The target was RNA pyrophosphohydrolase from Burkholderiales.

Target sequence: MDMMKTTSCGVLVLDPAGELLLCHATGSRYWDIPKGGVAGSEAGPQAAVREAREECGLRLEANELLDLGRFDYLRHKELLLYAVLMERFDTRQCVCVSTYVDRQGRVRPEMDAFRWAPFDDLQARCAPSLSSVLTGHLSLSSLLDDLLRAGKPKPAVFAFDATGKA

Starting minibinder sequence: PAPEKTQEELVQSAYEMLEIALHEYLSPAEADAYLDQVDALDSLAAQMRALLEIARELMERNPENREEIRILYDYLEWVYERYFAGQ

Predicted starting complex, target first:
Amino acid sequence: MDMMKTTSCGVLVLDPAGELLLCHATGSRYWDIPKGGVAGSEAGPQAAVREAREECGLRLEANELLDLGRFDYLRHKELLLYAVLMERFDTRQCVCVSTYVDRQGRVRPEMDAFRWAPFDDLQARCAPSLSSVLTGHLSLSSLLDDLLRAGKPKPAVFAFDATGKA
Amino acid sequence: PAPEKTQEELVQSAYEMLEIALHEYLSPAEADAYLDQVDALDSLAAQMRALLEIARELMERNPENREEIRILYDYLEWVYERYFAGQ
């Protein structure tokens, strides 16, 4: 078989205290970062921005992301990762508007919970393939130092009210 | 509405889900051996059948984690029946 190698584009949202925003994939035992494949003809930063909006409701700008490069992730998948330093926000403001249809035909969100996780918790929270990238191939403490030197944390802007907060 | 996923996208998603599970419960060498079996097959339907059968075997080998693995198996079975059964 010749499975093509694909790319998912994701964003690491860090707070100044050394925690990372995680999203819980519905039905999984593991927590993830906002990430997904490229749609249409978009470039990597645009895909990462769109995934952050769709999966956690954050409005980010592509030109505010730090490009971390490409990482081997799964046998047939690479990650293209970006980072942003944000002021800590209440994760109850996050909303996933991306959905799938479960085996009973019900529409379910792809992400059903959100949290901040200290960098040293990532190995316990994330699948081994993801934690290998985040803690084995990156230094998140060094990344945080770089982001803090580059500028102030950005305040969060959310793309959706609770919607229809009806 | 979201576009319907292709069979290739469904196999790829299923493959990635199983790859994560295999590395959770098996050594890297054992997990890679299962993934090699799937990679060697020459059609999407054959690959999807193999992913489903490997998930079943993983569940049988791990009775203490059976219910957790069964969630994955049931999803793969649903995908197979809906999109691949009959060819």

All structures and binding changes described here are a computational model's predictions, not experimental observations.

The first round made the binder swap D39N, and predicted affinity decreased. On helix 2, D39 had formed a salt bridge with the target's R75 and hydrogen bonds with H76 and the M1 backbone. The neutral asparagine merely rested against target M3, and new contacts near the binder's N-terminus suggested a shifted pose. The starting design remained the current lead.

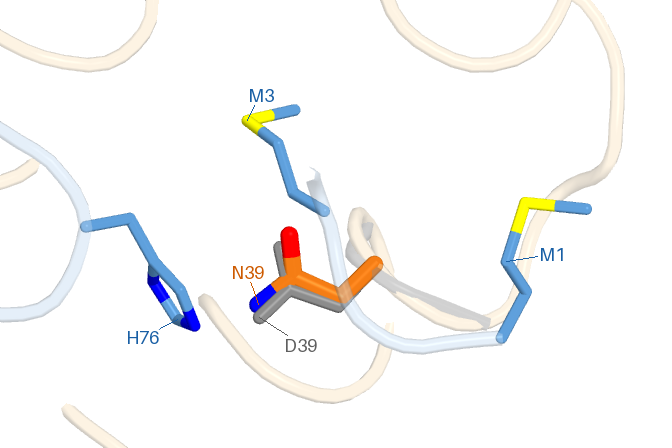
D39N near target M1, M3 and H76, with the old binder laid onto the new pose, the old side chain gray, the new one orange and target residues blue. Dashes in these pictures mark polar contacts in a single prediction; the discussion ignores those that don't recur across predictions.

Y15R and E16R, made together on helix 1, were predicted to impair binding severely. Y15 had packed against target M3 and H76, while E16 had lain against L74 and paired with K77. The variant could not be placed reliably, perhaps because both arginines faced an already basic surface, and it was dropped.

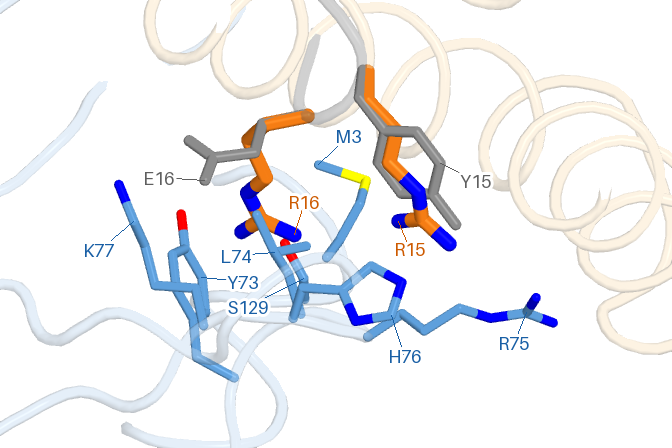
Y15R and E16R laid onto the earlier design's pose, near target M3, L74, R75, H76 and K77.

With E16D, predicted affinity increased. The shorter acid kept the salt bridge to target K77 and the packing on L74, though it no longer packed against K77. On helix 4, binder I71 reached target G27 and E77 paired with R103, while W78 lost touch with R103. The gain may have come from this resettling rather than from D16's own contacts. This variant became the current lead.

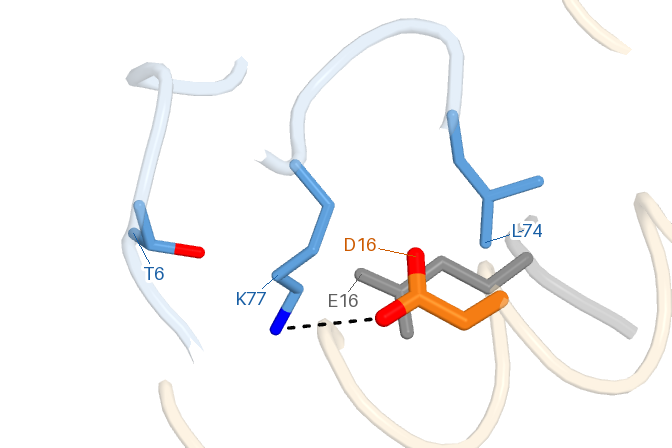
E16D with target T6, L74 and K77.

Next came Y25Q on helix 1, which was predicted to impair binding. The tyrosine had hydrogen-bonded to the target's R29, whereas glutamine found no lasting partner. It may have lacked the shape or rigidity to sit beside that loop, so Y25 stayed.

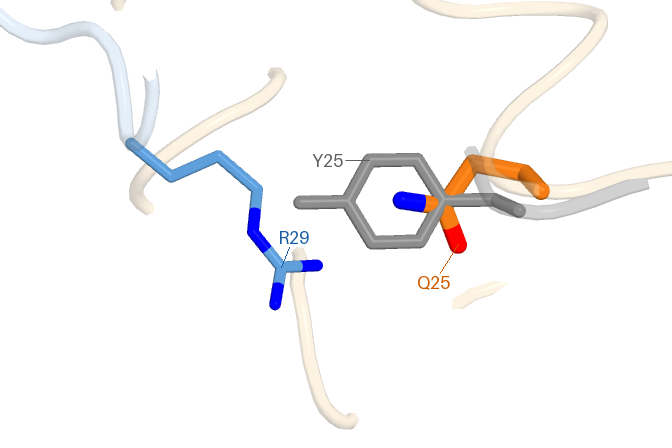
Y25Q beside target R29.

Pairing Y15H with E24R lowered predicted affinity. Histidine still packed on target H76 but lost the tyrosine's hydrogen bond to it. At binder position 24, arginine preserved a hydrogen bond to target Y30, yet replaced the salt bridge to R29 with a close approach of positive charges. Either change could have contributed, and neither was kept.

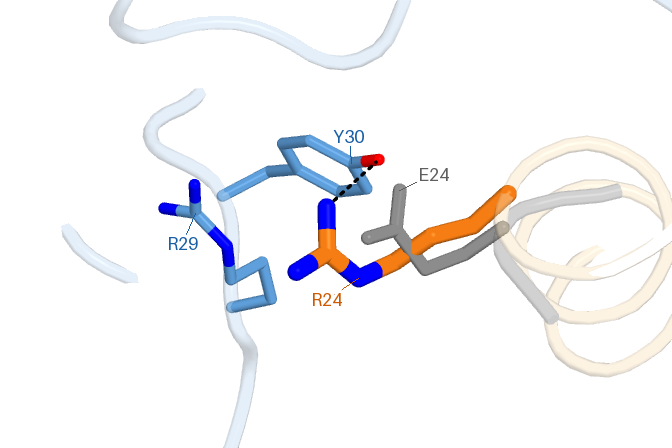
E24R with target R29 and Y30.

Y15H alone caused a large decrease in predicted affinity. Where tyrosine had packed on and hydrogen-bonded to target H76, the smaller ring only grazed R75 and H76, suggesting that tyrosine's reach mattered. The contacts did not explain why this fared worse than the preceding pair. Y15 was retained.

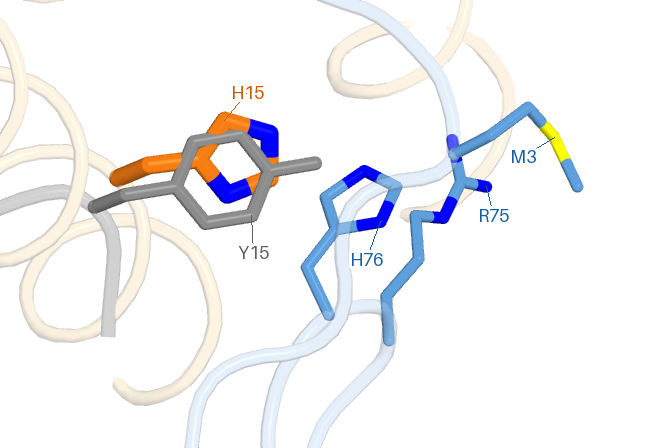
Y15H near target M3, R75 and H76.

Shortening a helix 4 acid with E77D left predicted affinity essentially unchanged. Aspartate formed the same salt bridge with target R103, so either length seemed to serve. The current lead kept E77.

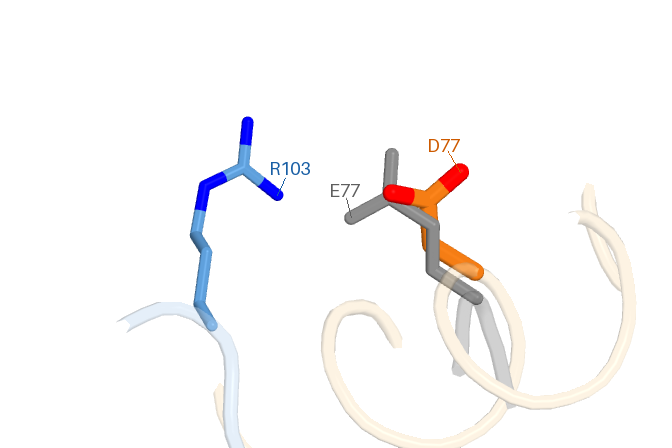
E77D with target R103.

The following round tried Y15R by itself, and it was predicted to impair binding. Arginine gave up the contacts with target H76 and hydrogen-bonded to the R75 backbone, bringing its charge close to R75's own. Binder E19, D32 and L35 also lost contacts with R75. Like histidine, it apparently could not reproduce tyrosine's fit against this loop, and it was set aside.

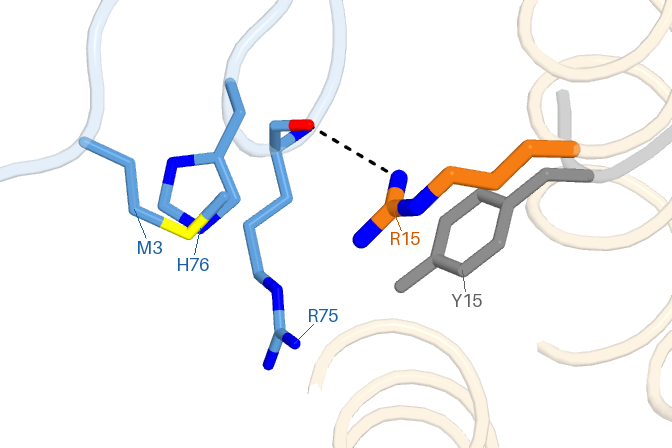
Y15R near target M3, R75 and H76.

Predicted affinity decreased with Y25K. The tyrosine's hydrogen bond to target R29 gave way to a positive charge next to that arginine. Repulsion may have played a part, although the neutral glutamine had also done poorly here. Y25 again stayed.

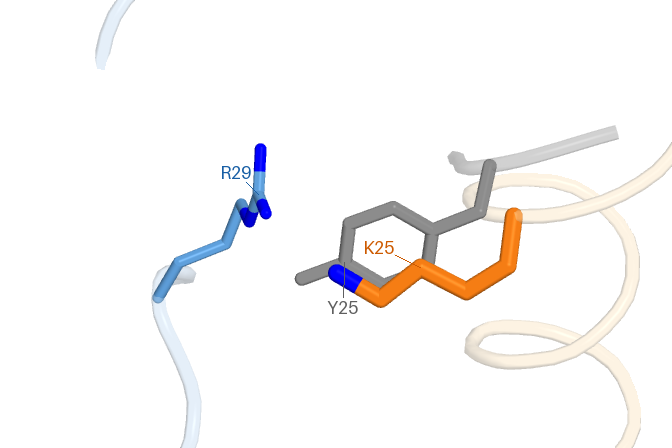
Y25K beside target R29.

When D39N was combined with E68F, predicted affinity fell sharply. Both swaps removed an acid from a salt bridge, D39 with target R75 and E68, on helix 4, with R29. No dependable bound structure emerged to show what the replacements did, and the pair was discarded.

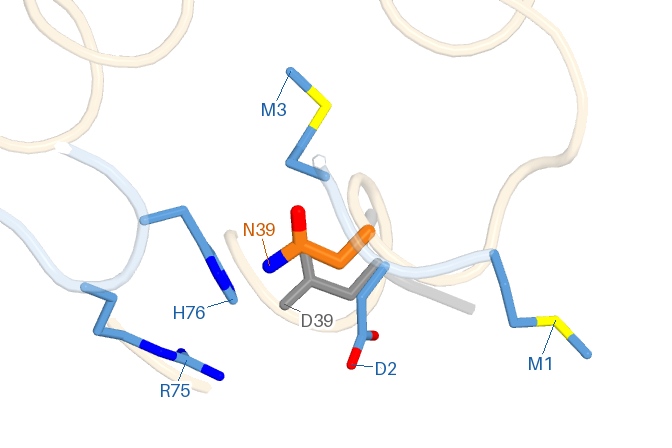
D39N with target M1, D2, M3, R75 and H76.

D39N alone, now on the E16D background, was also predicted to impair binding severely. D39 had paired with target R75 and both packed on and hydrogen-bonded to H76, but the variant's placement was uncertain. This swap was thus enough for a large loss, leaving E68F's effect unknown. Since asparagine is nearly the same shape as aspartate, the charge was probably what mattered, and D39 was kept.

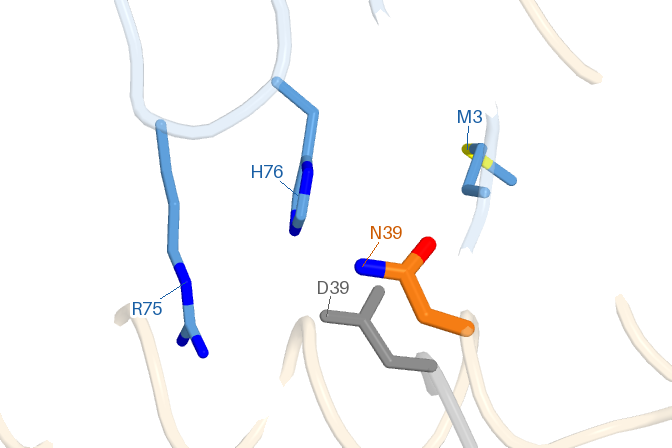
D39N with target M3, R75 and H76.

H23Q and E24F together were predicted to improve binding. H23 had made no consistent contact, whereas glutamine packed on target P128 and S129 and hydrogen-bonded to both the backbone and side chain of S129. Phenylalanine surrendered E24's salt bridge to target R29 and hydrogen bond to Y30, but nestled against R29, Y30, A127 and P128. Covering this partly nonpolar patch while adding hydrogen bonds beside it plausibly outweighed those losses, though the credit could not be divided. Both swaps entered the current lead.

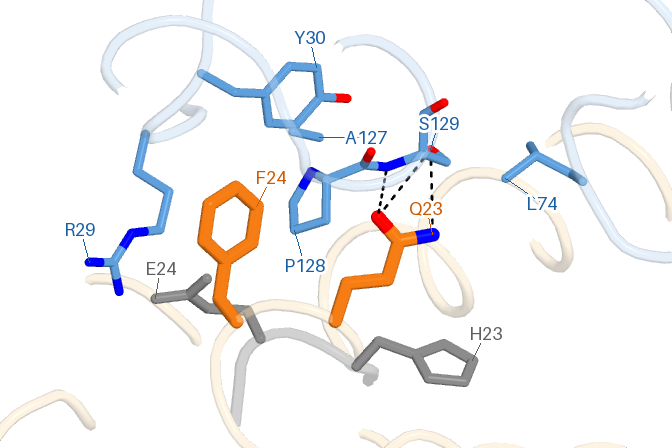
H23Q and E24F with target R29, Y30, A127, P128 and S129.

D36S on helix 2 made little difference to predicted affinity. A salt bridge with target R75 became a hydrogen bond, and binder Y15 picked up contacts with the same arginine. With D32 and D39 still nearby, this charge appeared dispensable. The swap was not carried forward.

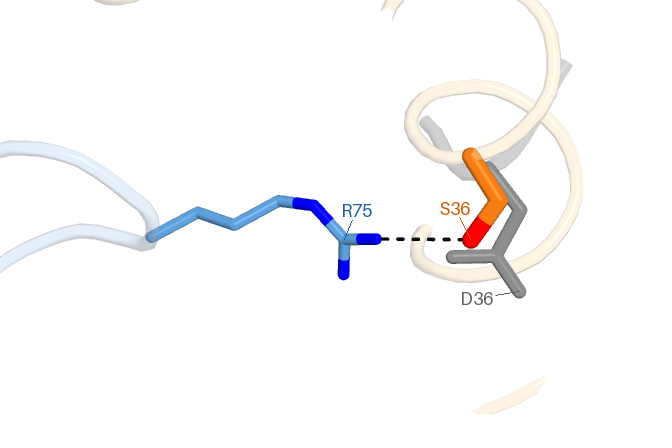
D36S with target R75.

After Q23R and F24E, predicted affinity decreased. Arginine lost glutamine's hold on target P128 and S129 and came close to the like-charged R75. Glutamate restored the salt bridge with R29 and the hydrogen bond to Y30, but did not cover A127 or P128. The recovered polar contacts seemed insufficient compensation, and the current lead stood.

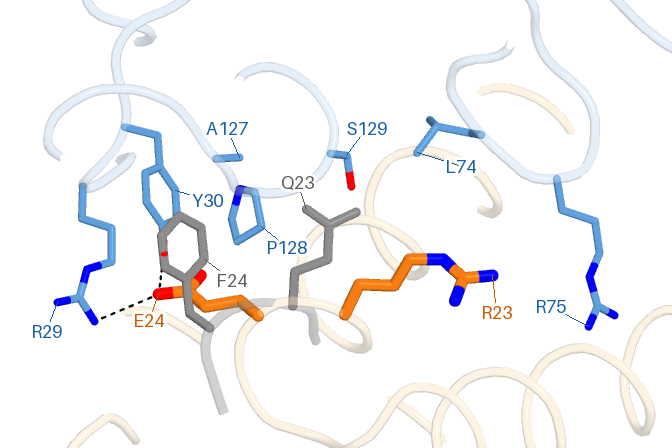
Q23R and F24E with target R29, Y30, R75, P128 and S129.

The helix 2 pair D32R and L35A left predicted affinity about level. D32 had held target R75 through a salt bridge and a backbone hydrogen bond, while its replacement only brushed it. Alanine still packed on R75, as leucine had. The new arginine may have been tolerated because it stayed largely clear of that charge. Neither swap was adopted.

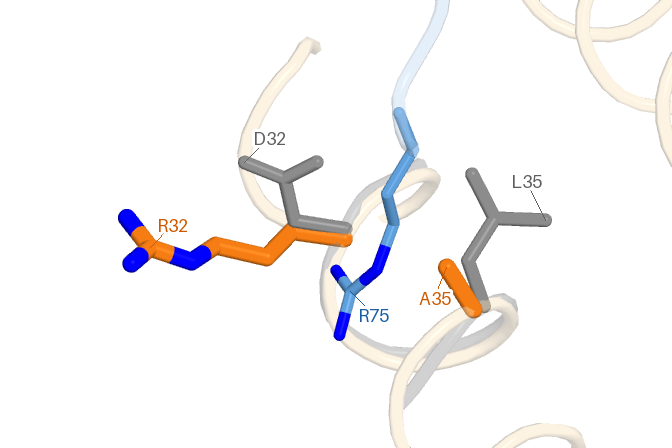
D32R and L35A with target R75.

D16A with Y25H was predicted to have little effect on binding. Alanine lost the salt bridge to target K77 and scarcely met L74, histidine kept only faint contact with R29, and binder N65 gained a hydrogen bond to R29. That new bond, or keeping a ring at position 25, may have cushioned the losses, but the contacts gave no clear explanation. The current lead was unchanged.

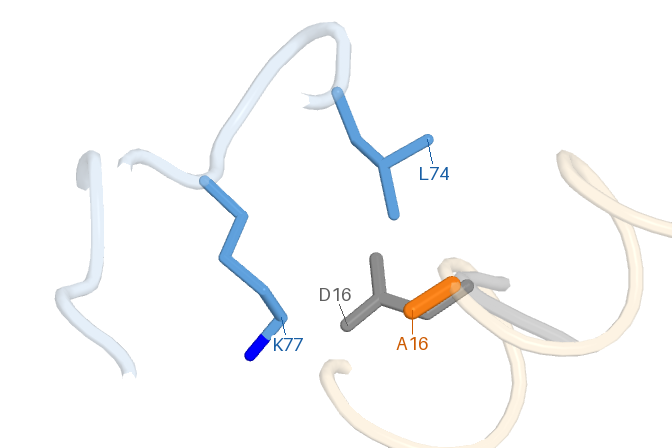
D16A with target L74 and K77.

Q23R together with F24H was predicted to impair binding. Arginine again left target P128 and S129 and approached R75. Histidine preserved much of phenylalanine's packing and hydrogen-bonded to Y30, but missed A127, and binder I71, Y75 and W78 lost contacts on helix 4. Q23R was common to both losing pairs at these positions, making it a suspect, though it was never tried alone. Q23 and F24 stayed.

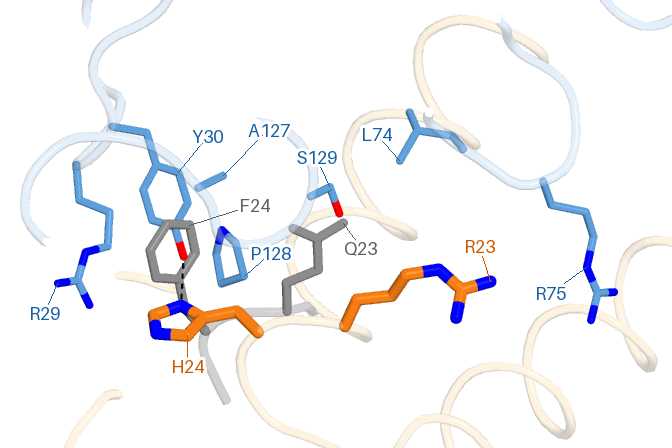
Q23R and F24H with target R29, Y30, R75, A127, P128 and S129.

The best design overall carried E16D, H23Q and E24F. Its interface was modelled with confidence, and its predicted affinity was far higher than the starting design's.

Final sequence: PAPEKTQEELVQSAYDMLEIALQFYLSPAEADAYLDQVDALDSLAAQMRALLEIARELMERNPENREEIRILYDYLEWVYERYFAGQ

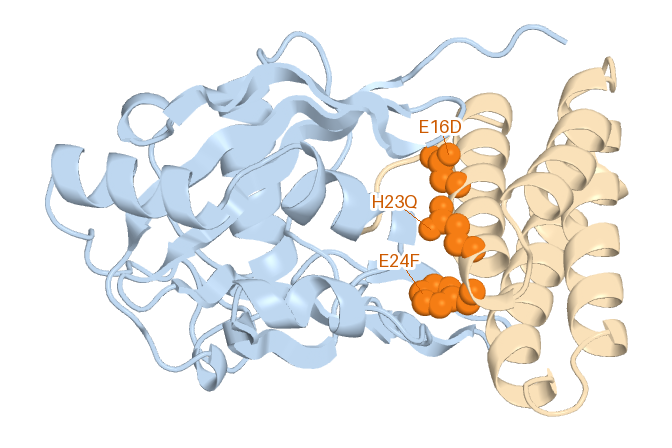
The final complex, with the target pale blue, the binder pale orange and the side chains that differ from the start as orange spheres.

For this target, the predictions favored a binder that gripped the basic loop around R75 and H76 with an acid at position 39 and tyrosine at 15, supported by E19. They also favored glutamine at 23 paired with phenylalanine at 24, the first hydrogen-bonding to target S129 and the second covering R29, Y30, A127 and P128. Aspartate was preferred to glutamate at binder position 16, and tyrosine to glutamine or lysine at 25, although alanine and histidine at those sites were tolerated together. Binder positions 32, 35 and 36 were forgiving, and either acid served at 77 opposite target R103. The swaps to avoid, by these predictions, were those that neutralized D39, replaced Y15 with histidine or arginine, or pressed a positive charge close to the target's R29 or R75.